# Substitutions in a nanobody against a Secretin/TonB short N-terminal domain-containing protein

The target, from Gammaproteobacteria: MWKLVFSAVLSSSLLLNGCAPSQTSSIPDLGGNCDKIASYNIDFKRFDEVAQQLVHATGCMIETDLSKYGHIQPHRIRGTMSIRQALRIAIQGTPLKIIHEEKNKITIGQQ

The starting nanobody (both chains numbered sequentially): EVQLVESGGGLVQAGGSLRLSCVASGITISNRYIAWYRQPPGNERDWVATIYGSDTRYADSVKGRFTVSRDNAKNTLYLQMNSLEPEDTATYYCWDFRSNIWGQGTLVTVSS

The two are predicted to dock like this:
């Protein structure tokens, strides 16, 4: 039904390094798996399903406690973006927060 | 309790092949997002491949050389590694995303 659509737009985010505009976003770019740009159309009712799709799509590690948080209904993700932005959209309006961000790993939890 | 045990690592010449195994217990791997990661000496863990159902994904650095497969009867995930290069030297781990459980790892050393 809704499927994660990978597009090869990796080059667009990487190609911005040389002639990129000033960074005005709070979204980091650390040059790793969590920074790959992909096209998403995800409308799962559970956070654990969304997180699994994002890990599968990118290889970006999402470290979280799914026994506590897996059932939380995330916001729909639609558009072309990095997994960092996708996660920010998914957790909007939920108790979840991004605790820590690394090149290839994002930690999600409360506070 | 979820447990993942990797095996099959070793010393191999460049251009050679190895098959890694990840035996799972406490879960049924056919219903899970399972990934292979590797940690080169002195570096962070880096993604290699992921499998869910019949859908497989690979890091660009290993596409065409590595193949993930699964034997559901043995509850075992495989990583077939062909055309190995010295930069493939790493400890290889399997990871179950849902439980956040890692195996102990198996060392692959590719000599030139």
């Amino acid at each position: 039904m809704w499927k994660l659509v990978f597009s090869a737009v990796l080059s667009s985010s990487l190609l911005l390094n040389g002639c990129a505009p000033s960074q005005t976003s709070s979204i980091p770019d650390l040059g790793g798996n969590c920074d790959k740009i992909a096209s998403y159309n995800i409308d799962f009712k559970r956070f654990d399903e969304v997180a699994q799709q994002l890990v599968h799509a990118t290889g970006c590690m999402i470290e979280t406690d799914l026994s506590k948080y897996g059932h939380i209904q995330p916001h729909r993700i639609r558009g072309t973006m990095s997994i960092r932005q996708a996660l920010r959209i998914a957790i909007q309006g939920t108790p979840l927060k991004i605790i820590h961000e690394e090149k290839n790993k994002i930690t999600i939890g409360q506070q | 309790e979820v447990q993942l045990v990797e095996s099959g690592g070793g010393l191999v010449q460049a251009g050679g092949s190895l098959r890694l195994s990840c035996v799972a217990s406490g879960i049924t791997i056919s219903n899970r997002y399972i990934a292979w990661y590797r940690q080169p000496p002195g570096n962070e863990r880096d993604w290699v491949a992921t499998i869910y159902g019949s859908d497989t994904r690979y890091a660009d650095s290993v596409k065409g050389r590595f193949t993930v497969s699964r034997d559901n009867a043995k509850n075992t995930l495989y990583l077939q590694m062909n055309s190995l290069e010295p930069e493939d030297t790493a400890t290889y781990y399997c990871w179950d995303f849902r439980s956040n459980i890692w195996g102990q790892g198996t060392l692959v050393t590719v000599s030139s």

All structures and binding outcomes here were computed, and none rests on a measured affinity.

## 1. D55→S and F97→L

Together, D55→S in CDR2 and F97→L in CDR3 were likely an improvement. Serine kept aspartate's hydrogen bond to target H56. Leucine still lay against target Q52, V55 and L66, but no longer reached A51 or I62. The contacts did not explain the gain, and neither substitution could be credited alone. This variant became the template, the design to beat.

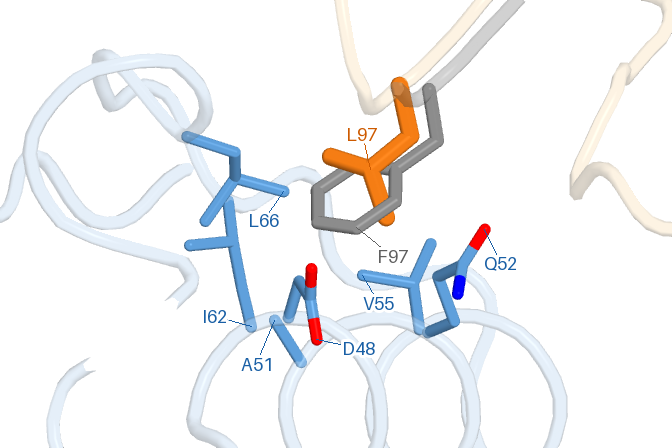
F97→L beside target Q52, V55 and L66, with the old side chain gray, the new one orange and target residues blue. Here and below, any dashes link polar atoms that lie close in one sampled model; the text goes by what most predictions agree on, which may be fewer bonds.

## 2. R57→Y

Binding-wise, the R57→Y variant was predicted to be severely impaired. In CDR2, arginine had rested against target H56 and A57, whereas tyrosine gave no reliable model of the complex. A rigid ring may fit poorly where a flexible chain can adapt.

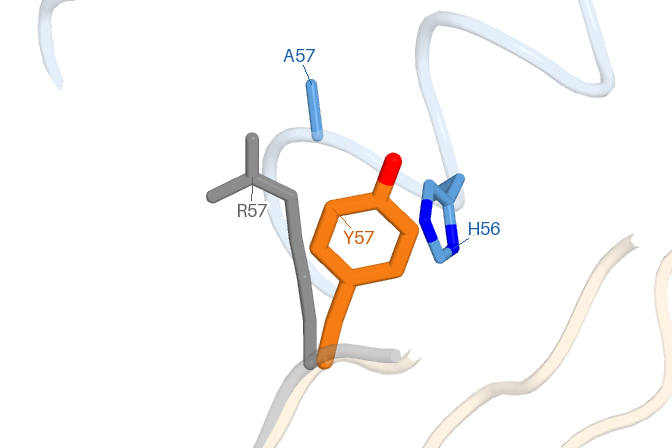
R57→Y, overlaid on the earlier pose, near target H56 and A57.

## 3. R98→Q

The computed outcome of R98→Q was a loss of binding. This CDR3 arginine had formed salt bridges with target D48 and E49, while neutral glutamine only leaned on target L66. New hydrogen bonds elsewhere apparently could not replace the charge pairing.

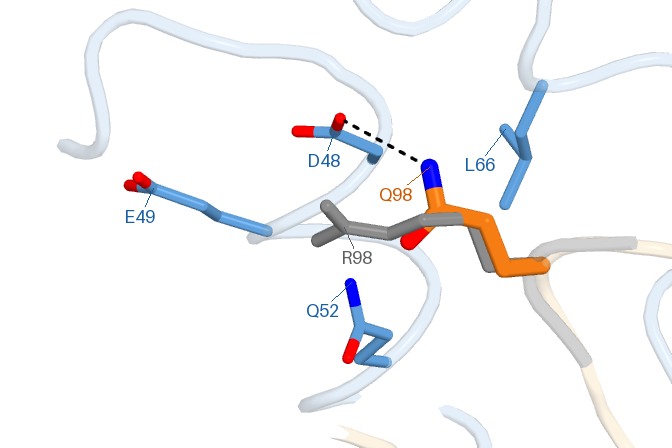
R98→Q with target D48, E49 and L66.

## 4. Y52→E and R98→N

Combining Y52→E with R98→N was likely a major setback, and the complex could not be modelled with confidence. The CDR2 tyrosine had touched target H56 and hydrogen-bonded to E49. Glutamate might repel that acidic residue, and asparagine could not sustain arginine's salt bridges, but the two effects were inseparable.

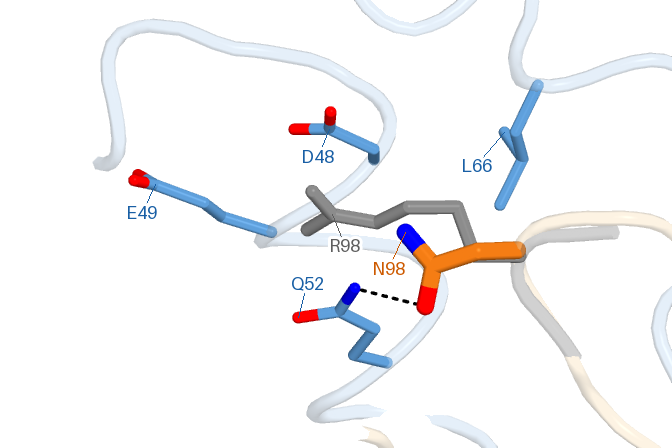
R98→N near target D48 and E49.

## 5. L97→T

Predicted binding was impaired in the L97→T variant. Leucine had spanned target Q52, V55 and L66, but threonine reached only V55. It was probably too short and polar for this largely hydrophobic patch.

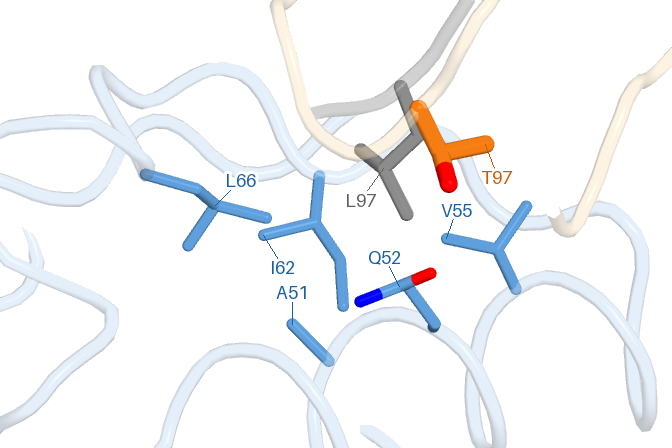
L97→T among target Q52, V55 and L66.

## 6. R32→T

The modelled outcome of R32→T was no real change in binding. In CDR1, arginine had only grazed target Q52, and threonine hydrogen-bonded to it. Binder D46 also gained a bond to target N33, while binder T50 lost one to target H56, so the changes may have offset each other. The template kept R32.

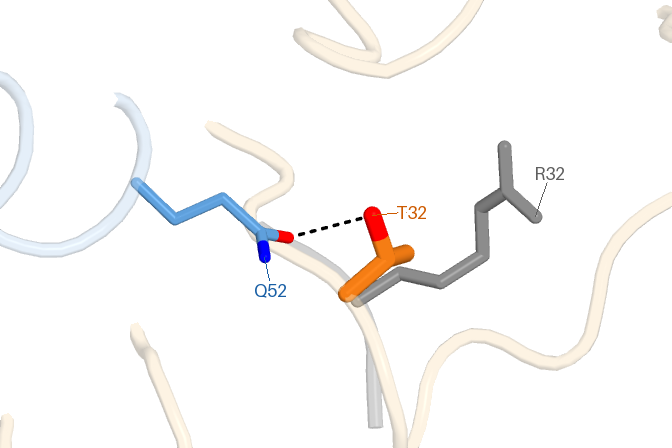
R32→T beside target Q52.

## 7. Y33→R

Y33→R was likely a serious setback. The CDR1 tyrosine had lain across target Q52 and H56, with a backbone hydrogen bond to Q52. Arginine yielded no dependable binding geometry, suggesting that a charged, flexible chain could not replace the ring against this helix.

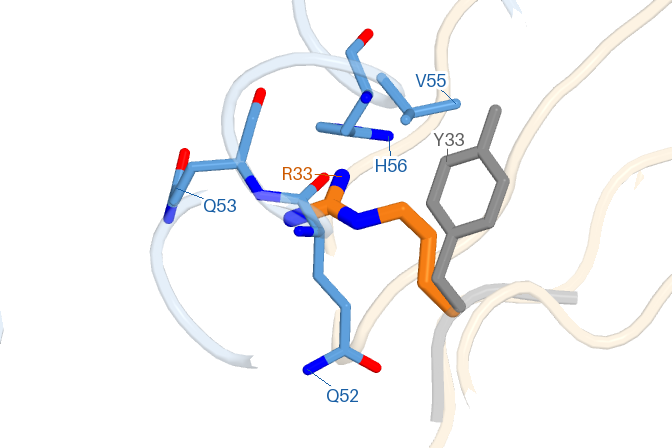
R33 from the Y33→R variant, placed on the earlier pose, near target Q52 and H56.

## 8. T50→V

In predicted binding, the T50→V variant was greatly impaired. The CDR2 threonine had hydrogen-bonded to target H56, and with valine the nanobody's placement became uncertain. Valine has nearly the same shape but a methyl in place of the hydroxyl, which pointed to that hydrogen bond as important.

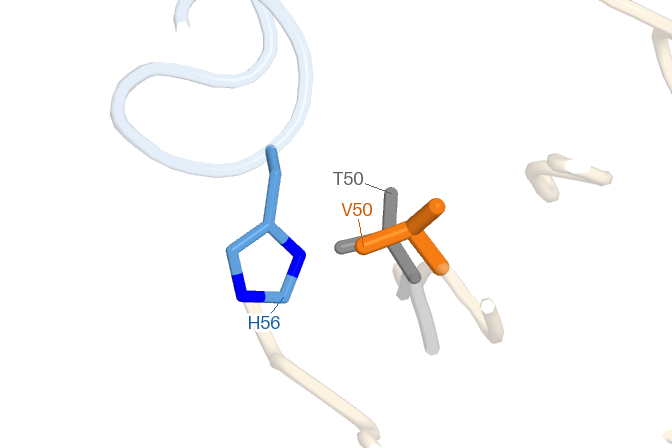
T50→V next to target H56.

## 9. I34→M

The predicted outcome of I34→M was a large gain in binding. Neither residue at this CDR1 position touched the target consistently, yet binder T50 gained contact with target V55, and binder R98 with target L66. Position 34 usually points into a nanobody's core, so methionine may have adjusted how the loops sat. This variant became the template.

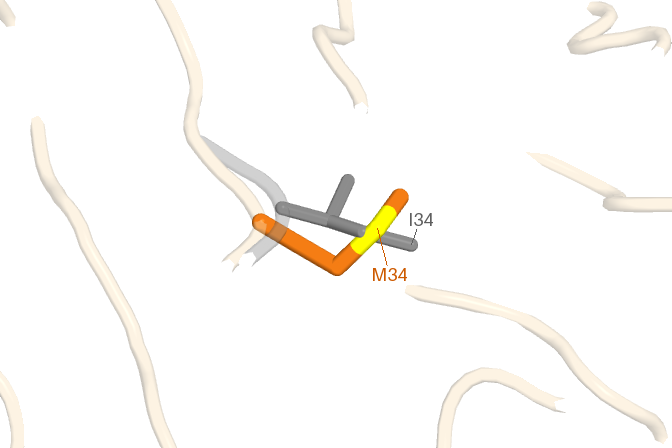
I34→M, with the old binder superimposed on the new pose and no target residue near enough to draw.

## 10. S55→G and N100→R

The pair S55→G and N100→R was likely a severe setback, leaving no trustworthy model of the complex. Glycine removed the hydroxyl that had bonded to target H56. In CDR3, arginine added bulk and charge where asparagine had just brushed target E63 and T64. Either or both could have been responsible.

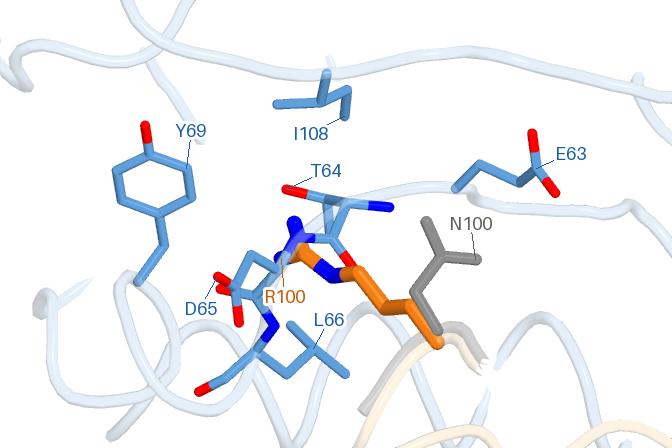
N100→R, superimposed on the earlier pose, near target E63 and T64.

## 11. R98→M

Binding of the R98→M variant was computed to be heavily impaired. Methionine touched target D48 and L66 but lost the salt bridge to D48 and a backbone hydrogen bond with L66. As with glutamine, the missing charge seemed to matter, even though arginine had sat near the like-charged target R46.

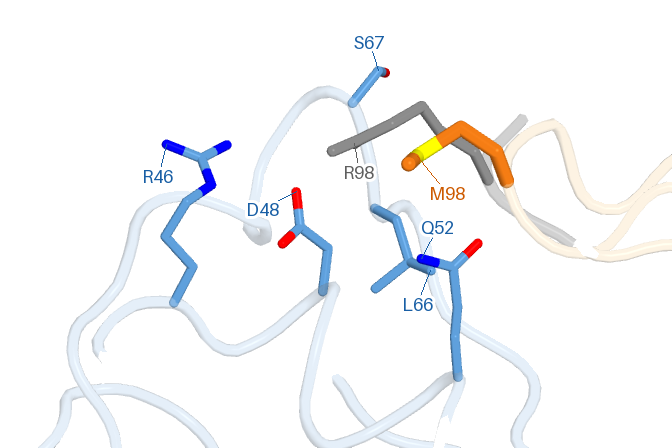
R98→M with target R46, D48 and L66.

## 12. R57→H

The expected outcome of R57→H was a large loss of binding. Arginine's contact with target H56 gave way to an unreliable model. Histidine echoed tyrosine, strengthening the inference that rings did not suit this position.

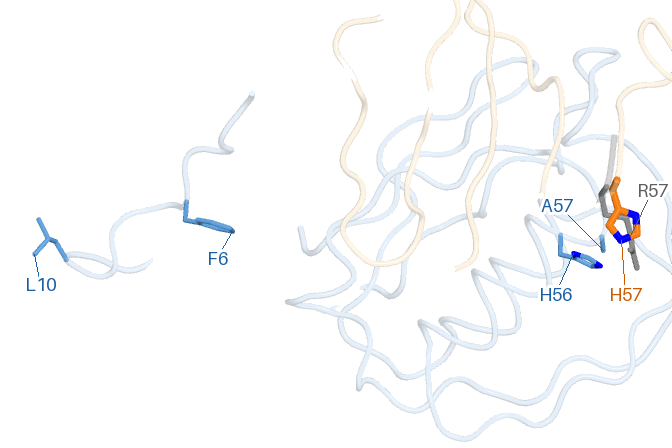
R57→H near target H56 and A57.

## 13. W95→F

W95→F was likely a substantial setback. The CDR3 tryptophan had covered M61 and E63 on a target strand, whereas phenylalanine scarcely reached M61. Binder T50 also lost contact with target V55. The smaller ring probably left this surface underfilled.

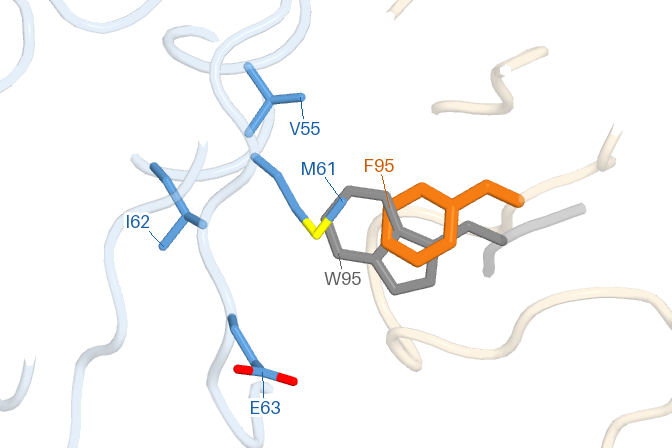
W95→F facing target M61 and E63.

## 14. S99→N

Modelled binding was sharply impaired in the S99→N variant. The CDR3 serine had only skimmed target S67, and asparagine made no lasting contact. Binder Y33 and N100 gained hydrogen bonds, but binder T50 lost its hold on target V55 and the H56 backbone. The local contacts could not explain so large a drop, though the interface may have shifted.

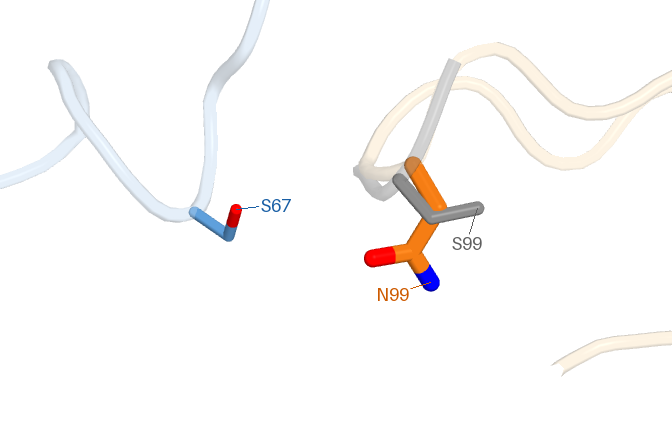
S99→N near target S67.

## 15. R57→N

The computed outcome of R57→N was a gain in binding. Arginine had merely rested on target H56, whereas asparagine hydrogen-bonded to the backbone of H56 and A57. Binder D46 also bonded to target N33. A compact amide plausibly suited this helix end, where backbone carbonyls tend to be exposed, better than either ring had. This variant became the template.

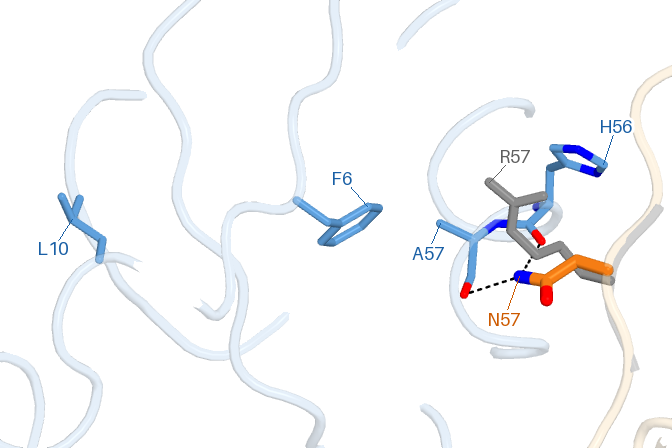
R57→N beside target H56 and A57.

## 16. Y33→W

Y33→W was likely a setback. Tryptophan kept tyrosine's contacts with target Q52 and H56 and added Q53, so lost contacts could not explain the result. It fared less badly than arginine had, perhaps because it kept a ring, though a bulkier one.

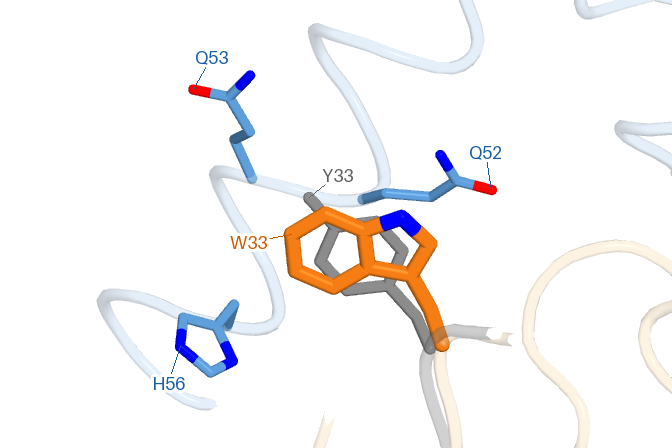
Y33→W against target Q52, Q53 and H56.

## What the predictions favored

Variant 15 was the best overall, carrying I34→M, D55→S, R57→N and F97→L, and was predicted to bind far better than the starting nanobody.

Its sequence: EVQLVESGGGLVQAGGSLRLSCVASGITISNRYMAWYRQPPGNERDWVATIYGSSTNYADSVKGRFTVSRDNAKNTLYLQMNSLEPEDTATYYCWDLRSNIWGQGTLVTVSS

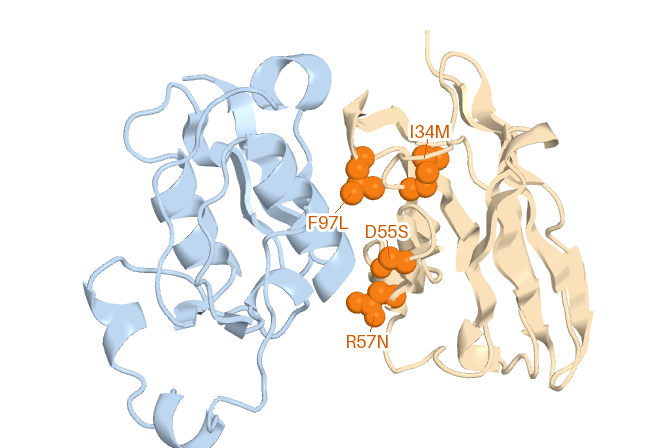
The final complex, with the target pale blue, the binder pale orange and side chains differing from the start as orange spheres.

Around target H56, the predictions favored small hydrogen-bonding side chains at binder T50, S55 and N57, alongside the ring of Y33. Target V55 and M61 were best served by substantial hydrophobic groups, binder L97 and W95, and target D48 by the positive charge of binder R98. Binder M34 appeared to help indirectly. The nanobody's framework residues Y37, D46, W47 and W102 also made contacts but were never varied.

The predictions argued against rings at binder position 57, removing the hydroxyl at 50, neutralizing 98, shrinking W95 or L97, and putting arginine or tryptophan at 33 or asparagine at 99.